Engineer: The target is the cytochrome subunit of sulfide dehydrogenase from Pseudomonadota: MREPSRLRPLAIAALLAGPCASAPAADAARAQEIVQGKCFICHGADGESSSPVFPRLAGQHAAYVARQLADYQSGRRKSDTMRPMVDDLSADDFVALGRYFESRTPLAHPQPDGELAQVGRFIFERGNPYSGIPSCASCHGRNGHGTDTLPRLAGQHAQYIESQLKKFNSRERTNDNAVMHSVASKLTELETKAVSAYISGMK

The starting binder is a nanobody: QVQLQESGGGLVQAGGSLRLSCAASGSISTFDTAGWYRQAPGKQREFVAISRGDRTLYAGSVKGRFTISRDNAKNTVYLQMNSLEPEDTAVYYCNVSINRRNYWGQGTQVTVSA

Folding the sequences together gives this model.
């Protein structure tokens, strides 16, 4: 009698209620349809945006992506570009898109040279105790990979990071429970540019 | 190494037209994306138009008036700007992506008088 491959994987899958296992494949197909229809031109099908004003999404946390899409749709996050893209999408679509981009592999990007990036590294790792800026690493991780709820920053376009820090400071972007406003309002223009440059080359 | 040169800016009256060009040199590959951006004094750089493959997307403020196109044989990206308004006054930049690297032009001034 030979049945070495039938004894373990199938029984475990059956115990986990097989219908739930088919939903991820349908979600993935739906997400790919949406990405190919509208997201890819700005963000890339691989989540590697070619334009420095549109964020890279490769490896971004699924819950963060889904929340940002919902916030664009509801107006909690304002964007004349993104809102039309999400108006006709469902909450299930946001979850599926979140999983899609989280599963993309982020690429390495060149670290900027020079003193600006060195100032940025210091701010990221240590903050600025004289102005009361906490380290970015204390929330976003030492490598800038974020958490389930806080975004990955590593490898993000410097221009996008700078723009978002300015929008948190001015309260144009407010979907941060005031946390990023508190940080961004203490950054100088030089510190904002410096940390953005450093973040863009993090892996 | 890739270098971009924008041209075609200038002074034009409201309702007029301009065509911007962005020529790439030193490249042997086609663009993955090509786009136009603009920056008015005291404002952040904003998206105008992007082309990827055979698809295009426009900012809402320019849709229907502006057309992005490209000539791959010349490694050149164009922005046809019609029905220009004073609010279109800005420095216009092209950006292209080649082999996952971004390249910016130095910018060309467009001024639209009332």
């Amino acid at each position: 009698m030979r049945e070495p491959s039938r004894l373990r994987p199938l029984a475990i899958a059956a115990l986990l209620a097989g219908p739930c296992a088919s939903a991820p494949a349908a979600d993935a197909a739906r997400a790919q349809e949406i990405v190919q229809g509208k997201c890819f031109i700005c963000h890339g099908a691989d989540g590697e945006s070619s334009s420095p004003v549109f964020p890279r999404l490769a490896g971004q946390h699924a819950a963060y992506v889904a929340r940002q899409l919902a916030d664009y749709q509801s107006g909690r996050r304002k964007s004349d570009t993104m809102r039309p893209m999400v108006d006709d999408l469902s909450a299930d679509d946001f979850v599926a898109l979140g999983r899609y981009f989280e599963s993309r592999t982020p690429l390495a990007h060149p670290q900027p040279d020079g003193e600006l990036a060195q100032v940025g590294r210091f701010i990221f790792e240590r903050g600025n105790p004289y102005s009361g800026i906490p380290s970015c690493a204390s929330c976003h991780g030492r490598n800038g990979h974020g958490t389930d709820t806080l975004p990955r920053l590593a490898g993000q376009h410097a221009q996008y990071i700078e723009s978002q820090l300015k929008k948190f400071n001015s309260r144009e972007r407010t979907n941060d429970n005031a946390v990023m406003h508190s940080v961004a309002s203490k950054l100088t223009e030089l510190e904002t540019k410096a940390v953005s440059a450093y973040i863009s080359g993090m892996k | 190494q890739v270098q971009l040169q924008e041209s075609g800016g200038g002074l034009v009256q409201a309702g007029g037209s301009l065509r911007l060009s962005c020529a790439a040199s030193g490249s042997i590959s086609t663009f993955d994306t090509a786009g136009w951006y603009r920056q008015a004094p005291g404002k952040q750089r904003e998206f105008v138009a992007i082309s990827r493959g055979d698809r295009t997307l426009y900012a809402g403020s320019v849709k229907g008036r502006f057309t992005i196109s490209r000539d791959n044989a010349k490694n050149t990206v164009y922005l046809q700007m019609n029905s220009l308004e004073p609010e279109d006054t800005a420095v216009y930049y092209c950006n292209v992506s080649i082999n996952r690297r971004n390249y910016w032009g130095q910018g060309t001034q467009v001024t639209v008088s009332a």

Where do they meet?

Analyst: The structures and binding changes here all come from computational predictions, not measurements. Numbering is sequential along each chain, without an antibody scheme.

The site centres on the target's helical Phe40 and Ile41 and its loop stretch from Ser50 to Phe54. The binder's CDR2 meets the helix, while CDR3 and framework residues Tyr37, Phe47 and Trp104 meet the loop. Each candidate is compared with the parent, the best design so far.

Engineer: What does R52L+R100F do? Binder Arg52 lies against target Phe40 and Ile41, hydrogen-bonding to the Phe40 backbone, and Arg100 grazes target Leu107.

Analyst: It is predicted to be very harmful, and no reliable pose emerges. Losing the hydrogen bond may matter, but either mutation could be responsible.

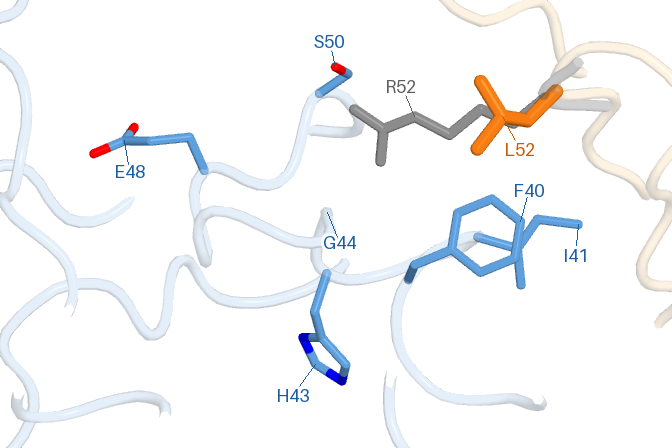
R52L is overlaid on the parent's pose, with the old side chain gray, the new one orange and target residues, including Phe40 and Ile41, blue. Dashes in these pictures mark polar contacts in a single prediction; the discussion ignores those that don't recur across predictions.

Engineer: And S97T+R100Y, in CDR3? Ser97 only brushes target Ser50, as Arg100 does target Leu107.

Analyst: The prediction is harmful. Neither new residue keeps a steady contact, though such faint losses explain little.

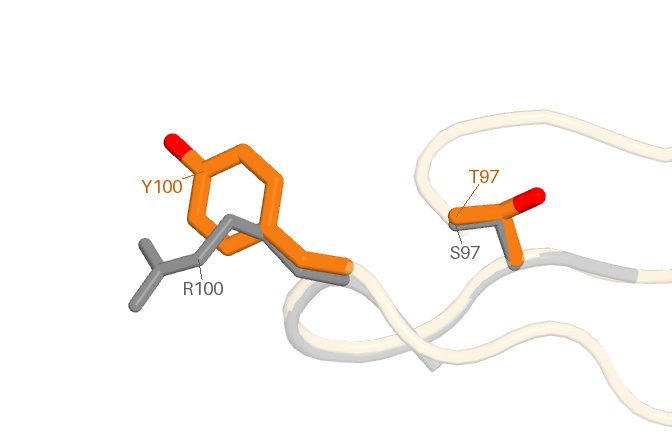
S97T+R100Y is shown with the parent overlaid on the new pose and no target residue close enough to draw.

Engineer: What about N95W+N102W? Binder Asn95 skims target Ser50, Ser51 and Pro52, while Asn102 hydrogen-bonds to the target's Ser50 backbone.

Analyst: That pair is predicted to be severely harmful. The binder cannot be placed with confidence, perhaps because two tryptophans crowd the loop.

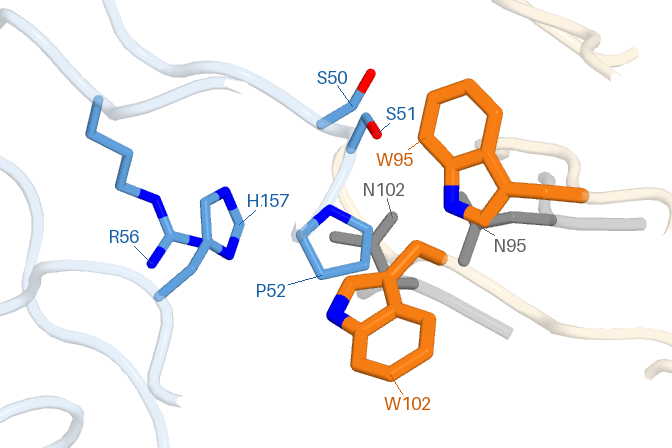
N95W+N102W appears beside target Ser50, Ser51 and Pro52.

Engineer: T33V+N102V replaces the same Asn102, plus CDR1's Thr33, which lightly touches target Ile41 and Ser50. How does it fare?

Analyst: It comes out as harmful in the model. Val33 grazes target Ile41, and Val102 rests on target Ser50 without the hydrogen bond, possibly a poor trade. Framework contacts shift too, and binder Leu57 loses its packing on target Ile41.

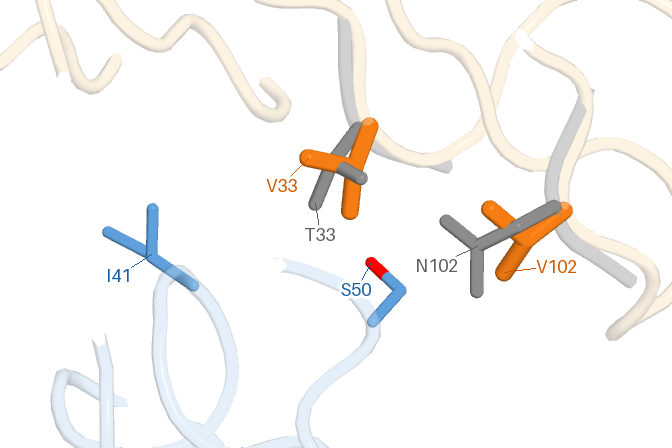
T33V+N102V is shown near target Ile41 and Ser50, with the parent overlaid on the new pose.

Engineer: And I50A+N95G? Binder Ile50 sits against target Ile41, and Asn95 skims the target loop.

Analyst: This is predicted to be very harmful, leaving no dependable pose. Trimming both side chains may remove support beneath the helix and loop.

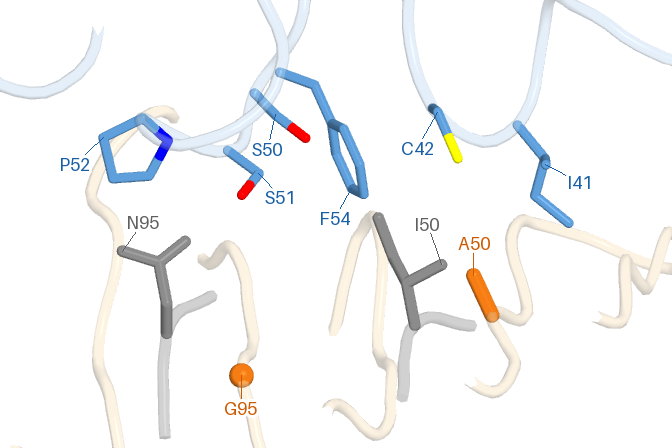
I50A+N95G is drawn with target Ile41, Pro52 and Phe54.

Engineer: What of T56S+L57A, in CDR2? Thr56 brushes target Ile41, and Leu57 packs against it.

Analyst: It is predicted to be harmless, with no real gain, so the parent stays. Both new residues only graze target Ile41. Binder Ile50 loses its packing there while binder Arg55 gains some, which may compensate.

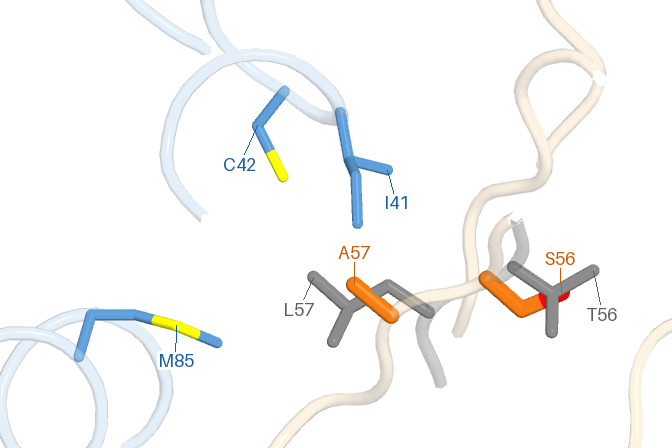
T56S+L57A appears near target Ile41, Cys42 and Met85.

Engineer: How about R52S+N102I? The old side chains hydrogen-bond to the target backbone at Phe40 and Ser50, respectively.

Analyst: The predicted effect is strongly harmful. Ser52 hardly reaches target Phe40, and Ile102 leans on target Ser50. Both hydrogen bonds disappear, along with two elsewhere, which probably contributes.

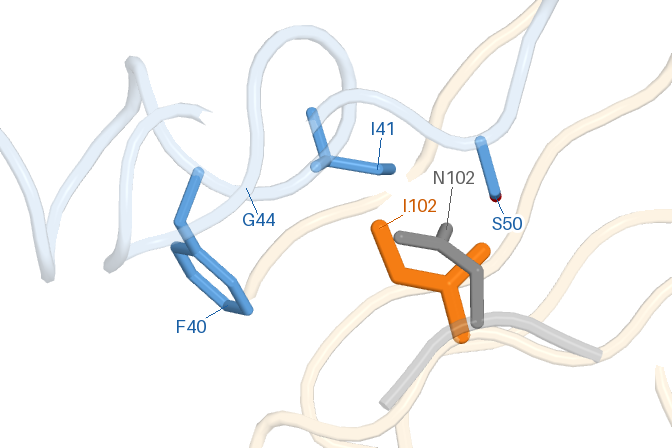
N102I is shown with target Phe40, Ile41 and Ser50, the parent overlaid on the new pose.

Engineer: And L57N+N102F? Leu57 rests on target Ile41, and Asn102 has that bond to target Ser50.

Analyst: This candidate is predicted to be helpful and becomes the parent. Asn57 still meets target Ile41, while Phe102 spreads across target Ser50, Ser51, Pro52 and His157. Binder Thr33 and Arg52 gain hydrogen bonds to target Ser50, and Asn95 settles against target Pro52. A flat ring plausibly covers this loop better than valine or isoleucine, though its effect is not isolated.

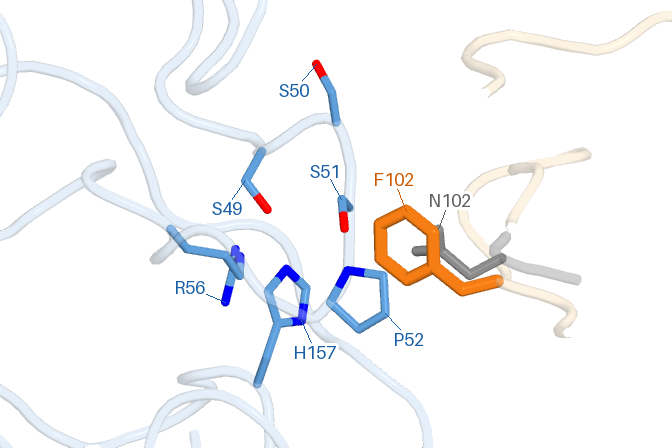
N102F is drawn with target Ser50, Ser51, Pro52 and His157.

Engineer: What happens with R100T+F102N? Arg100 now lies against target Leu107, and Phe102 spans the target's loop and His157.

Analyst: It is predicted to be harmful. Thr100 has no stable contact. Asn102 regains the backbone bond to target Ser50 and meets target Pro52 but not His157, suggesting that broad coverage is worth more than that bond.

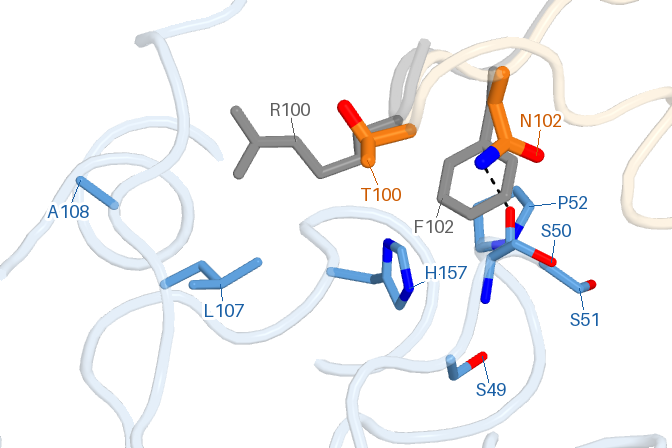
R100T+F102N appears with target Ser50, Pro52, Leu107 and His157.

Engineer: And N57H+S97E? Asn57 contacts target Ile41, while binder Ser97 now has no steady partner.

Analyst: The pair is predicted to be helpful, and both mutations carry forward. His57 reaches target Met85 as well as Ile41, and Glu97 brushes target Ser49 and Ser50. Binder Thr33 loses its hydrogen bond, but Arg100 gains a salt bridge to target Asp46. The ring's reach or the new charge pair could explain the gain.

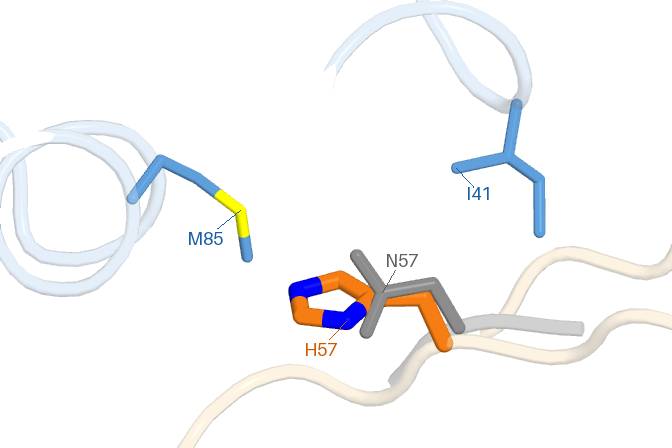
N57H is shown beside target Ile41 and Met85.

Engineer: What about R52K+G53K? Arg52 lies on target Phe40 and Ile41, bonding to the target's Phe40 backbone and Ser50. Binder Gly53 makes no lasting contact.

Analyst: The model predicts a helpful change, making this the parent. Lys52 keeps the packing and the bond to target Ser50, while Lys53 grazes target Phe40. Backbone bonds to target Phe40 and Gln36 are lost, so the contacts do not explain the improvement.

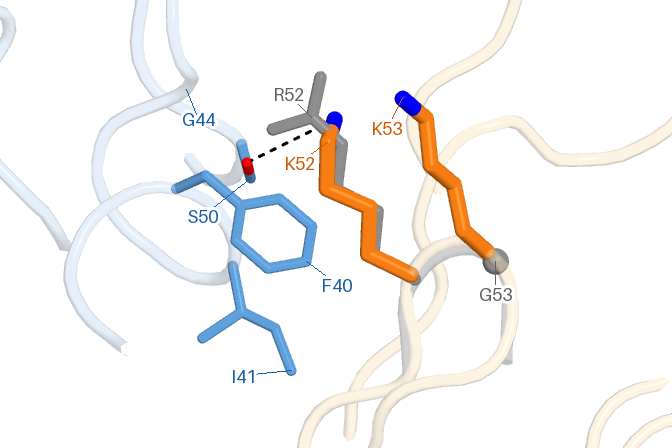
R52K+G53K is drawn with target Phe40, Ile41 and Ser50.

Engineer: How does N95G+F102M do? Both old residues press on target Pro52, with Phe102 also covering target Ser50, Ser51 and His157.

Analyst: It is predicted to be very harmful. Gly95 loses steady contact, and Met102 retains only target Ser50. Binder Glu97 gains a hydrogen bond to that serine as binder Lys52 loses one. Reduced packing around the proline is a likely cost.

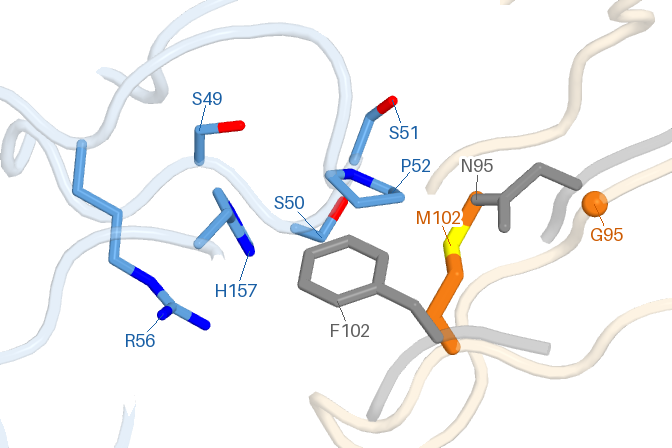
N95G+F102M appears near target Ser50, Pro52 and His157.

Engineer: And K52L+R100Y? Lys52 engages target Phe40, Ile41 and Ser50, while Arg100 pairs with target Asp46 and rests on target Leu107.

Analyst: Severely harmful, by prediction, with no trustworthy pose. Removing two positive side chains probably sacrifices their polar interactions.

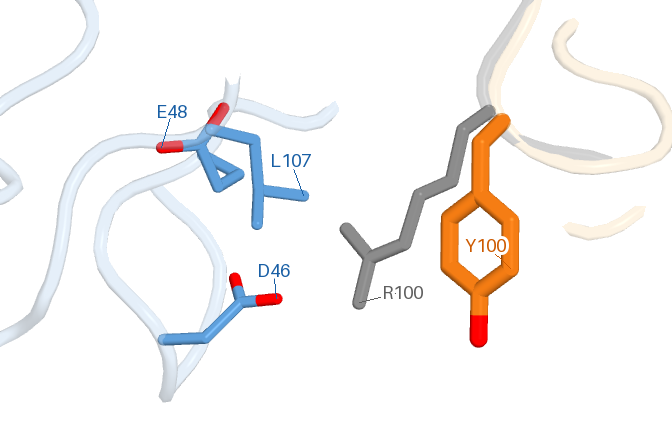
R100Y is overlaid on the parent's pose near target Asp46, Glu48 and Leu107.

Engineer: What of I50L+T56W? Binder Ile50 contacts target Ile41, Cys42 and Phe54, and Thr56 grazes target Ile41.

Analyst: This one is predicted to be harmful. Leu50 keeps target Ile41 and Cys42 but misses Phe54, and Trp56 still only brushes target Ile41. Binder His57 also loses target Met85. Isoleucine's branching may fit this hydrophobic patch better.

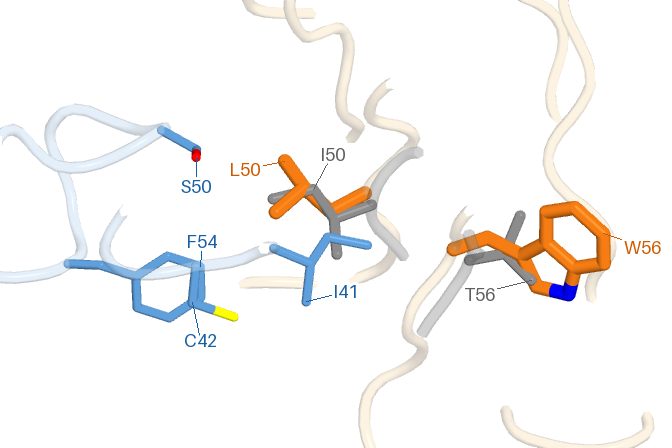
I50L+T56W is shown with target Ile41, Cys42 and Phe54.

Engineer: How about N95D+F102L? Asn95 sits on target Pro52, within the patch that binder Phe102 covers.

Analyst: The prediction is strongly harmful, and the pose is uncertain. A charge in a tight space or the loss of the ring could be responsible.

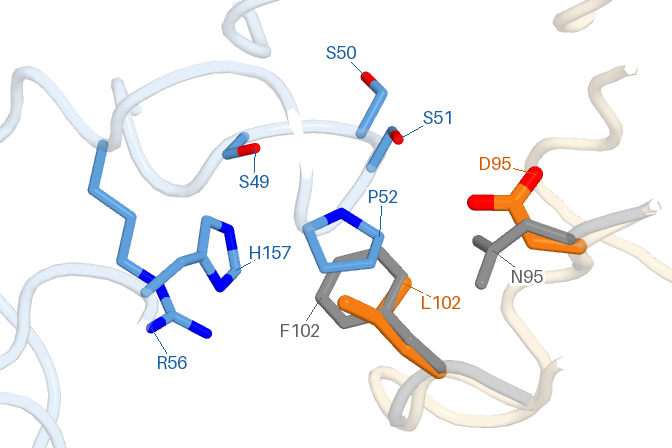
N95D+F102L is overlaid on the parent's pose beside target Ser50, Pro52 and His157.

Engineer: And R55Y+N95L? Arg55 hydrogen-bonds to the target's Gly37 backbone and leans on its Phe40, while Asn95 meets target Pro52.

Analyst: It is predicted to be very harmful. Without a reliable pose, I can only infer that one or both original side chains supply a needed shape or polarity.

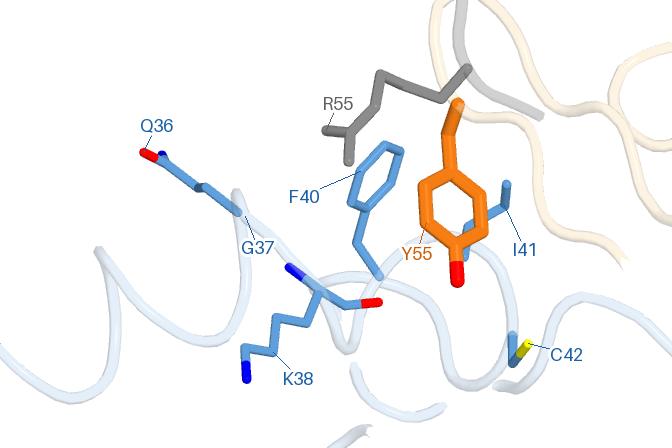
R55Y is overlaid on the parent's pose near target Gly37 and Phe40.

Engineer: Which design comes out best?

Analyst: The one carrying R52K+G53K+L57H+S97E+N102F, which has a confidently modelled interface and is predicted to bind far better than the start: QVQLQESGGGLVQAGGSLRLSCAASGSISTFDTAGWYRQAPGKQREFVAISKKDRTHYAGSVKGRFTISRDNAKNTVYLQMNSLEPEDTAVYYCNVEINRRFYWGQGTQVTVSA

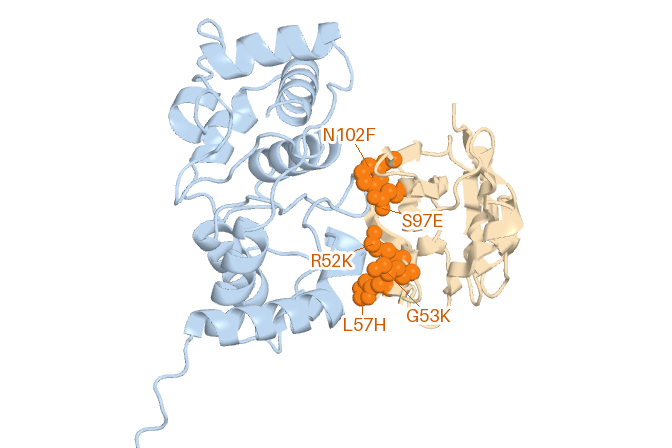
The whole final complex shows the target in pale blue and the binder in pale orange, with side chains that differ from the start as orange spheres.

Engineer: What does this target want from a binder?

Analyst: In CDR3, the predictions favor Phe102 across the target's loop and His157, a small, neutral Asn95 against target Pro52, and a positive Arg100 beside target Asp46.

In CDR2, they favor a branched, hydrophobic Ile50 on target Ile41, Cys42 and Phe54, long positive side chains at 52 and 55 along target Phe40, and His57 toward target Met85, although position 57 tolerates several residues. The binder's framework adds aromatic Tyr37, Phe47 and Trp104 against the loop, and Gln44 bonding to target Ser163, none of which is varied.

Because the mutations come in pairs, individual preferences remain inferences. Within that limit, the predictions argue against replacing binder Asn95 or Arg100, putting leucine or serine at 52, or trading the ring at 102 for an aliphatic side chain.